# Substitutions in a minibinder against a TlpA family disulfide reductase

Our target is a TlpA family protein disulfide reductase from Rhodobacterales.

Target sequence: MCRRSVLVGLAMPYLATPAEARPPFRLRSDPQQLLSPPILDEKGTTRYLDDFAGRVILLNIWATWCPPCREEMPMLERLEKRLGGADFAVLPLCIDDAGIGRGRQFYDEIGLDALPLYWAEPLRVQLALAFIGLPTTLLIDRQSREIGRLQGPFAWDSDDAVEQIVGAF

Starting minibinder: MPYVAKRFKSKDGAYSLMMYVYDDGTIIFYLQTPSGTYREVLVLKAEDIDDPDAIDDEETLQKLFEKAFEALKAQ

Co-folded model of the target and the binder:
Amino acid sequence: MCRRSVLVGLAMPYLATPAEARPPFRLRSDPQQLLSPPILDEKGTTRYLDDFAGRVILLNIWATWCPPCREEMPMLERLEKRLGGADFAVLPLCIDDAGIGRGRQFYDEIGLDALPLYWAEPLRVQLALAFIGLPTTLLIDRQSREIGRLQGPFAWDSDDAVEQIVGAF
Amino acid sequence: MPYVAKRFKSKDGAYSLMMYVYDDGTIIFYLQTPSGTYREVLVLKAEDIDDPDAIDDEETLQKLFEKAFEALKAQ
């Protein structure tokens, strides 16, 4: 006589609408050589984008007067804390006309102490990198080539962002 | 905003420059590094050139290249 097993489990039909999960970039199949303006660090040293070669770089073009730029900065700091090192860095490029001190003042106001800060003249950045609006974020490979670009803010500490960025290592 | 990009090489072939000319009279020279990145090395205004109509002239461009190269060496 065969044993009967009756397991009736109606899974509740819950189709949670997934949060819109998408990576921040449409990655390029043809990495692009960069034009680099001179970039100042907080010590007043002139840098260029290829000084960061060997790391994947998240270049974030922002200004203190840009509300969505300000809103995403804590997420960029969390990303830097999580991934920063030999393989990766966030490169926040402030373009305030008044100079790097405005960006430092904002970092101090909201308590950012682990995020780097760089500055370049707004016109020189616009001519070299051809951004349309702020924030604009570039994903740059280890060979200093642009492989992705996003206009607008993103949840940079999200799993979607981290997964795509680590995938570029 | 329209611009004109030109590329030329140093006499020894070791360096490559790209010149951008913008419609506001700005001229920017970029020197290509071994990484392939073009670094801004010189910014000029068209009014700072003795003969702006000669910007396509090879001798004028070579002088501007040498000026841009010296600016890079000062970095």

Every structure and binding effect we discuss is computed rather than measured.

## Design 1: Tyr30→Phe + Arg39→Leu

We begin with binder Tyr30, which rests against target Leu35, and binder Arg39, which lies against target Tyr48 and forms salt bridges with target Asp50 and Asp51. The substitutions remove a hydroxyl and a positive charge.

The result is a large predicted loss, with no reliable bound structure, so the starting design remains our incumbent, the best so far. Leucine cannot pair with the aspartates, a plausible cause, though we cannot separate the two substitutions.

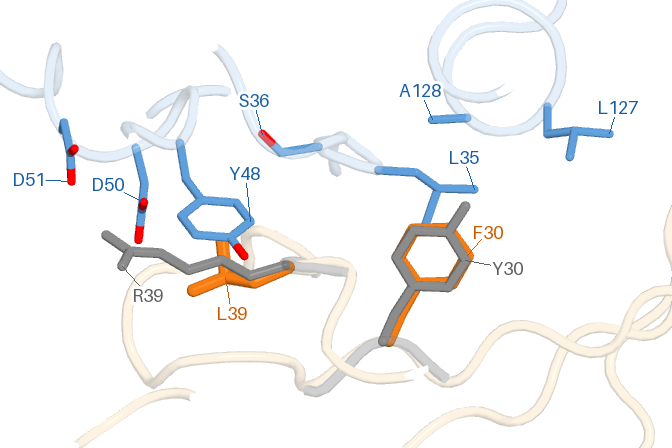
Arg39→Leu + Tyr30→Phe, with old side chains in gray, new ones in orange, and target residues including Leu35, Tyr48, Asp50 and Asp51 in blue. In every panel, a dashed line is a polar contact in that particular model; a bond that most other predictions lack is treated as absent in the text.

## Design 2: Tyr20→Trp + Arg39→Phe

Now an aromatic ring replaces Arg39 beside target Tyr48 and the aspartates, while binder Tyr20, which touches target Leu35, grows into tryptophan.

This scores far below the incumbent, and the binder's placement is uncertain. A ring might suit the target's tyrosine, but it presumably cannot substitute for charge pairing. The bulkier tryptophan may also contribute.

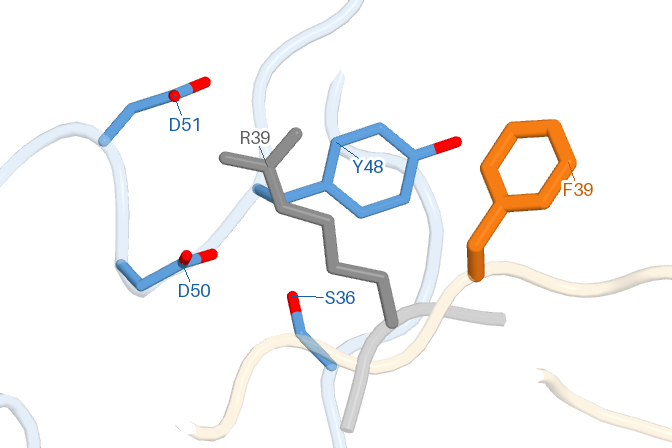
Arg39→Phe, laid onto the earlier pose, near target Tyr48, Asp50 and Asp51.

## Design 3: Tyr38→Leu

Tyr38 sits in the binder's fourth strand. Its backbone hydrogen-bonds to the backbone of target Leu34 and Ser36, and its ring meets target Leu35. What does leucine do here?

It comes out ahead in the prediction and becomes the incumbent. Leu38 keeps all those contacts, while binder Thr33 and Ser35 lose their hydrogen bonds to target Asp50. A smaller nonpolar side chain may fit target Leu35 more comfortably, but the contacts alone do not explain the gain.

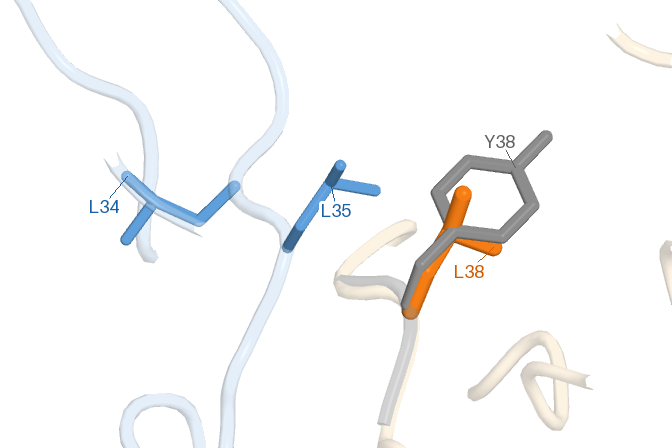
Tyr38→Leu beside target Leu34 and Leu35.

## Design 4: Thr37→Met + Glu40→Trp

On the same strand, Thr37 touches target Leu34 and Asp50. Binder Glu40 pairs its backbone with target Ser36, lies against target Pro38 and Arg124, and forms a salt bridge with that arginine. Both become larger and more hydrophobic.

The pair is expected to reduce affinity sharply, and no dependable complex emerges. The lost charge and the added bulk are both reasonable suspects.

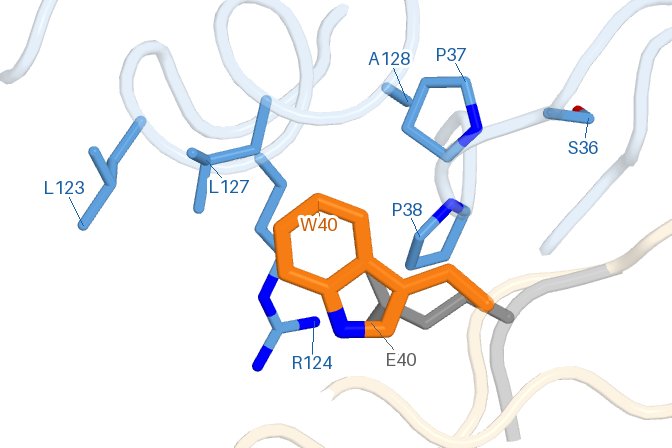
Glu40→Trp among target Ser36, Pro38, Arg124 and Leu127.

## Design 5: Tyr22→Leu + Gly36→His

Tyr22, in the binder's second strand, leans on target Leu127 and hydrogen-bonds to its backbone. Binder Gly36 only grazes target Gln33 and Leu34.

With leucine and histidine in their places, the design falls far behind in the prediction. Leu22 still touches target Leu127, without the hydrogen bond, and binder Tyr3 joins it. The backbones of binder His36 and Glu40 gain hydrogen bonds to target Gln33 and Tyr48, respectively. Perhaps position 22 needs its ring, or position 36 needs glycine's flexibility.

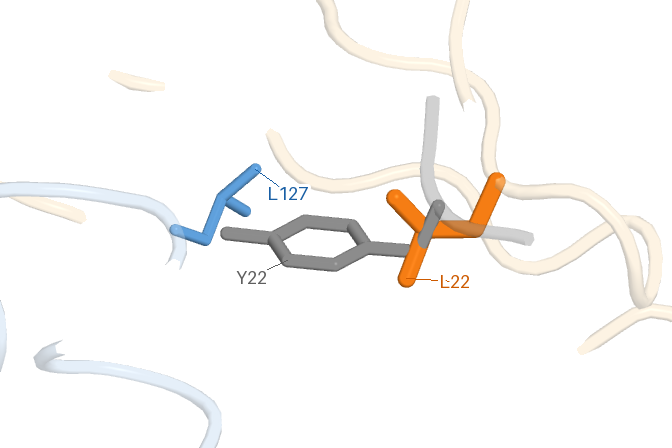
Tyr22→Leu beside target Leu127, with the old binder laid onto the new pose.

## Design 6: Thr33→Asn + Glu40→Gln

Next come two amides. One replaces binder Thr33, now only brushing target Asp50. The other replaces Glu40, the charged partner of target Arg124, at nearly the same size.

We get a large predicted loss. Yet Asn33 hydrogen-bonds to target Asp50, and Gln40 keeps the backbone pairing while adding contact with target Pro37 and hydrogen bonds to target Tyr48 and Arg124. What disappears is the salt bridge. That suggests the charge matters more than these additions, although Asn33 could share the blame.

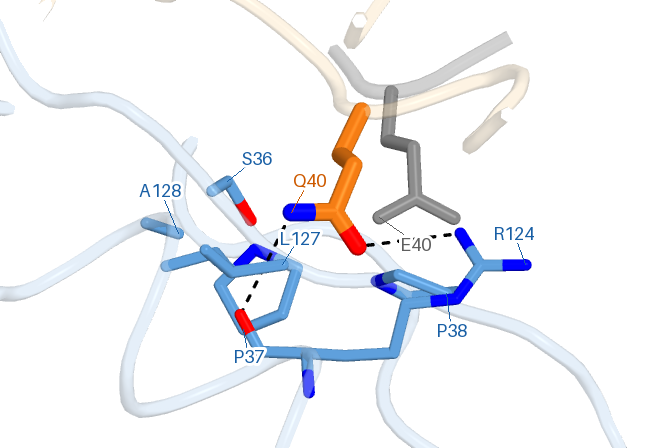
Glu40→Gln near target Ser36, Pro37, Pro38 and Arg124.

## Design 7: Leu38→Glu + Glu40→Arg

Here binder Leu38, against target Leu35, becomes acidic, and Glu40, facing target Arg124, becomes basic.

The design scores far below the incumbent and has no trustworthy binding geometry. A carboxylate beside a leucine and an arginine facing another arginine could each be costly.

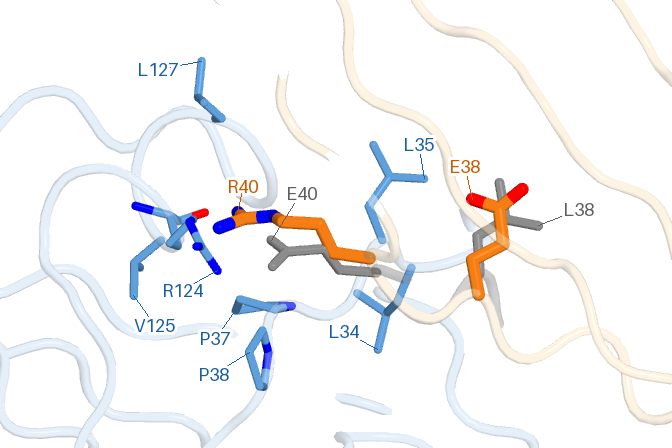
Glu40→Arg + Leu38→Glu, laid onto the earlier pose, near target Leu35, Pro38 and Arg124.

## Design 8: Val43→Leu

Farther along the binder's fourth strand, Val43 rests on target Arg124. Leucine adds one carbon.

The prediction is essentially unchanged, so design 3 stays the incumbent. Leu43 keeps the arginine contact, binder Thr26 reaches target Leu127, and the Glu40 backbone hydrogen-bonds to target Tyr48. Either aliphatic side chain seems adequate, perhaps because arginine offers a nonpolar stretch to lie against.

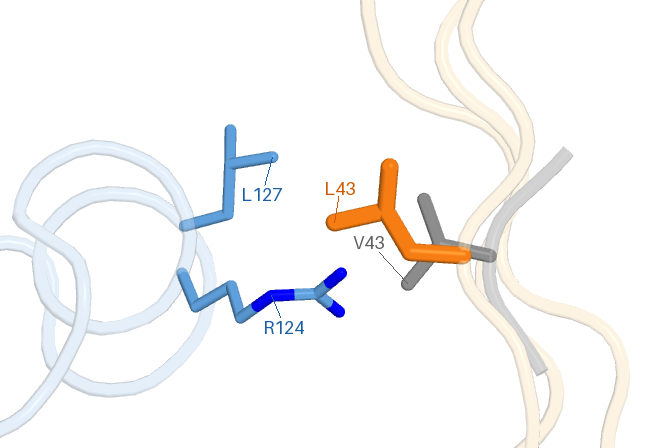
Val43→Leu near target Arg124 and Leu127.

## Design 9: Tyr20→Arg

Back on the second strand, the Tyr20 ring that touches target Leu35 gives way to a long, charged side chain.

This comes out about level in the prediction and is not kept. Arg20 leaves target Leu35 and hydrogen-bonds to the backbone of target Leu127. Binder Gly36 and Leu38 pick up target Gln33, and the Glu40 backbone bonds to target Tyr48. The new contacts may roughly offset the lost packing.

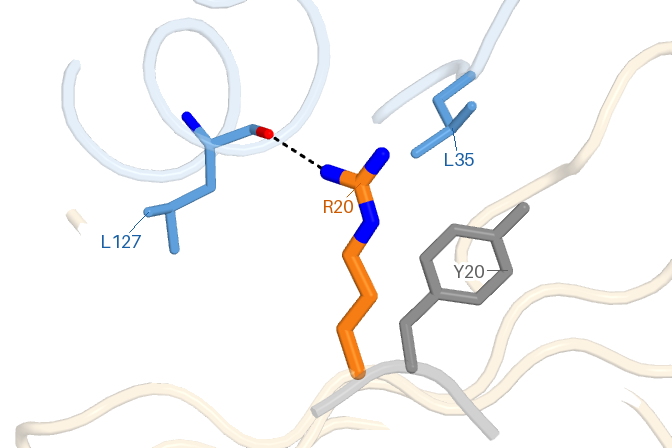
Tyr20→Arg with target Leu35 and Leu127.

## Design 10: Ile28→Met + Gly36→Leu

Ile28, in the binder's third strand, sits against target Leu127 and becomes a more flexible methionine. Gly36, at the fringe of target Gln33 and Leu34, becomes leucine.

The outcome is a predicted loss. Met28 keeps its partner, while target Gln33 gains a hydrogen bond from the Leu36 backbone and contact with binder Leu38. Both designs that replace Gly36 fall behind, hinting that glycine suits this spot, but neither changes it alone.

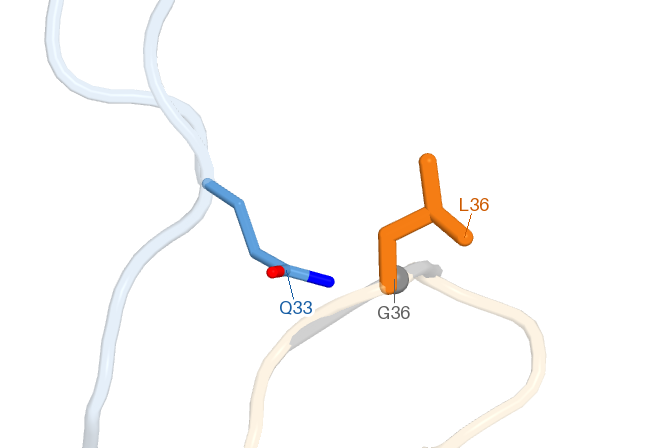
Gly36→Leu beside target Gln33.

## Design 11: Arg39→Ile

This time binder Arg39 changes by itself, putting a branched nonpolar side chain where it meets target Tyr48, Asp50 and Asp51.

The substitution is expected to reduce affinity greatly, and the binder finds no convincing position on the target. Now we can assign the effect to position 39. Leucine, phenylalanine and isoleucine all accompany large losses, most likely because none can pair with the aspartates.

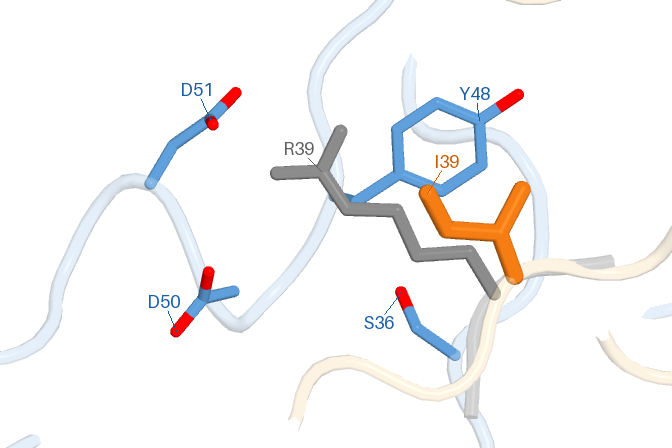
Arg39→Ile near target Tyr48, Asp50 and Asp51.

## Design 12: Gln32→Arg + Val43→Leu

Leucine again replaces Val43 against target Arg124. With it comes arginine in place of Gln32, a third-strand binder residue with no consistent target contact.

Together they give a predicted gain, and this becomes the incumbent. Leu43 stays on target Arg124, binder Thr26 meets target Leu127, and Arg32 makes no lasting contact. Since Leu43 alone changes little, the difference points to Arg32, by itself or in combination. The contacts do not say why; an effect on the fold or overall charge is possible.

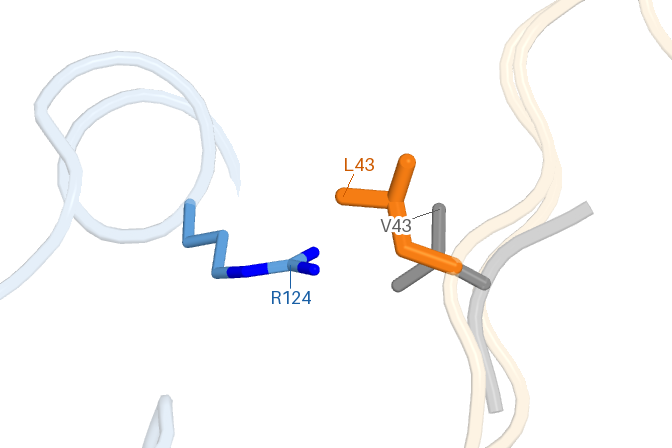
Val43→Leu beside target Arg124.

## Design 13: Tyr20→Arg + Thr37→Ala

We revisit arginine in place of Tyr20, the neighbor of target Leu35. Meanwhile binder Thr37, which touches target Leu34 and Asp50, shrinks to alanine.

This design comes out behind in the prediction. Arg20 now lies against target Leu35, and Ala37 retains only target Asp50. Binder Met18 and Arg39 add packing with target Leu35 and Asp50, respectively, but Thr26 loses target Leu127. Those lost contacts may matter, though we cannot pin the result on either substitution.

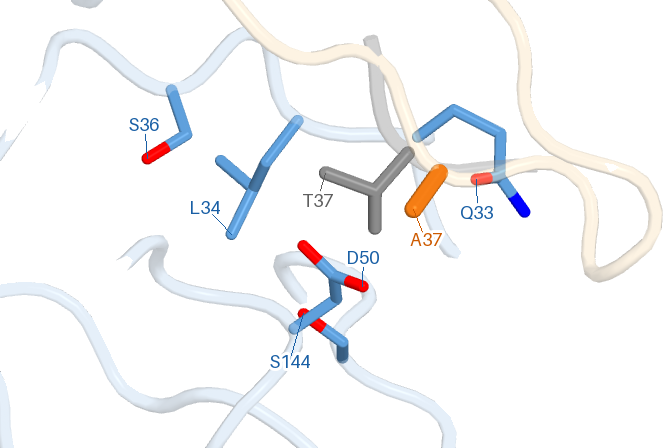
Thr37→Ala near target Gln33, Leu34, Ser36 and Asp50.

## Design 14: Tyr22→Phe + Thr37→Ala

The same trimming of Thr37, beside target Leu34 and Asp50, now accompanies removal of the hydroxyl from binder Tyr22, which both touches and hydrogen-bonds to target Leu127.

The pair scores above the incumbent and replaces it. Phe22 keeps the packing without the hydrogen bond, Ala37 touches target Asp50, and binder Leu38 loses its backbone bond to target Leu34. A purely nonpolar ring may suit target Leu127 better. Still, Ala37 appears in both a loss and a gain, and neither substitution is tested alone.

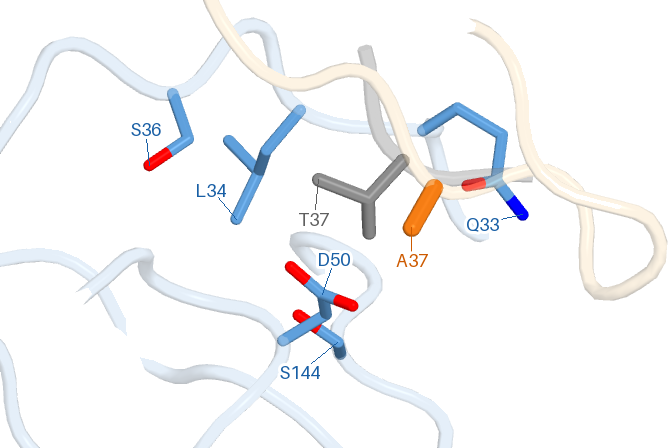
Thr37→Ala with target Leu34, Ser36, Asp50 and Ser144.

## Design 15: Phe22→Arg + Leu43→Trp

Binder Phe22, on target Leu127, becomes charged, and binder Leu43, on target Arg124, becomes a bulky aromatic.

The predicted loss is large, leaving no credible bound arrangement to inspect. Arginine may be a poor partner for the target's leucine, tryptophan may crowd its site, or both.

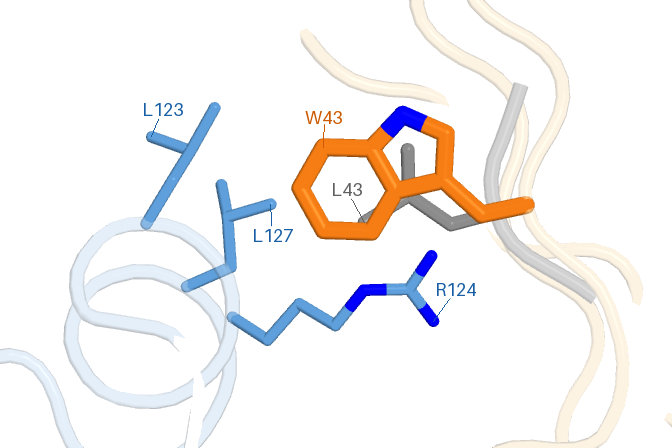
Leu43→Trp near target Leu123, Arg124 and Leu127.

## Tyr22→Phe + Gln32→Arg + Thr37→Ala + Tyr38→Leu + Val43→Leu

Design 14, carrying these substitutions, is the best overall. It scores far above the start, and its interface is predicted with confidence.

Final sequence: MPYVAKRFKSKDGAYSLMMYVFDDGTIIFYLRTPSGALREVLLLKAEDIDDPDAIDDEETLQKLFEKAFEALKAQ

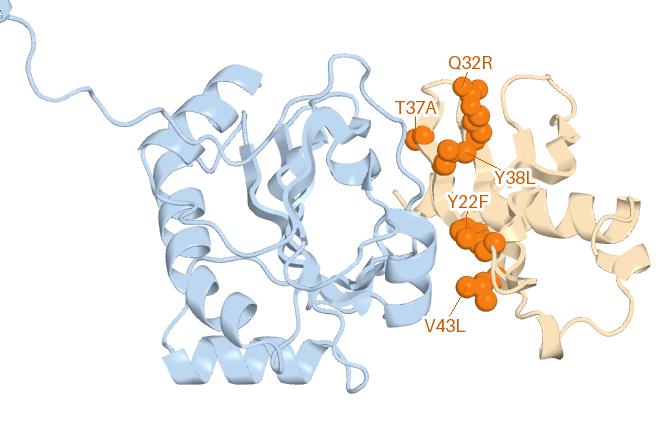
The final complex, with the target in pale blue, the binder in pale orange, and side chains that differ from the start as orange spheres.

So what does this target want? The predictions favor a binder strand whose backbone, at positions 38 and 40, pairs with target Ser36. That strand carries complementary charges: Arg39 for target Asp50 and Asp51, and Glu40 for target Arg124. The evidence is most direct for Arg39, since Glu40 never changes alone.

Around those charges, the predictions favor hydrophobic packing. Binder Leu38, Tyr20 and Tyr30 cover target Leu35, while an aromatic ring at position 22 joins Ile28 and Thr26 on target Leu127. A small residue at binder position 37 and a medium aliphatic one at 43 complete the main surface.

The predictions argue against removing or reversing the charges at 39 and 40. More tentatively, they disfavor charge at 22 or 38, bulk at 37 or 43, and replacing Gly36. Extra hydrogen bonds are a poor guide here, since several designs add them and still fall behind.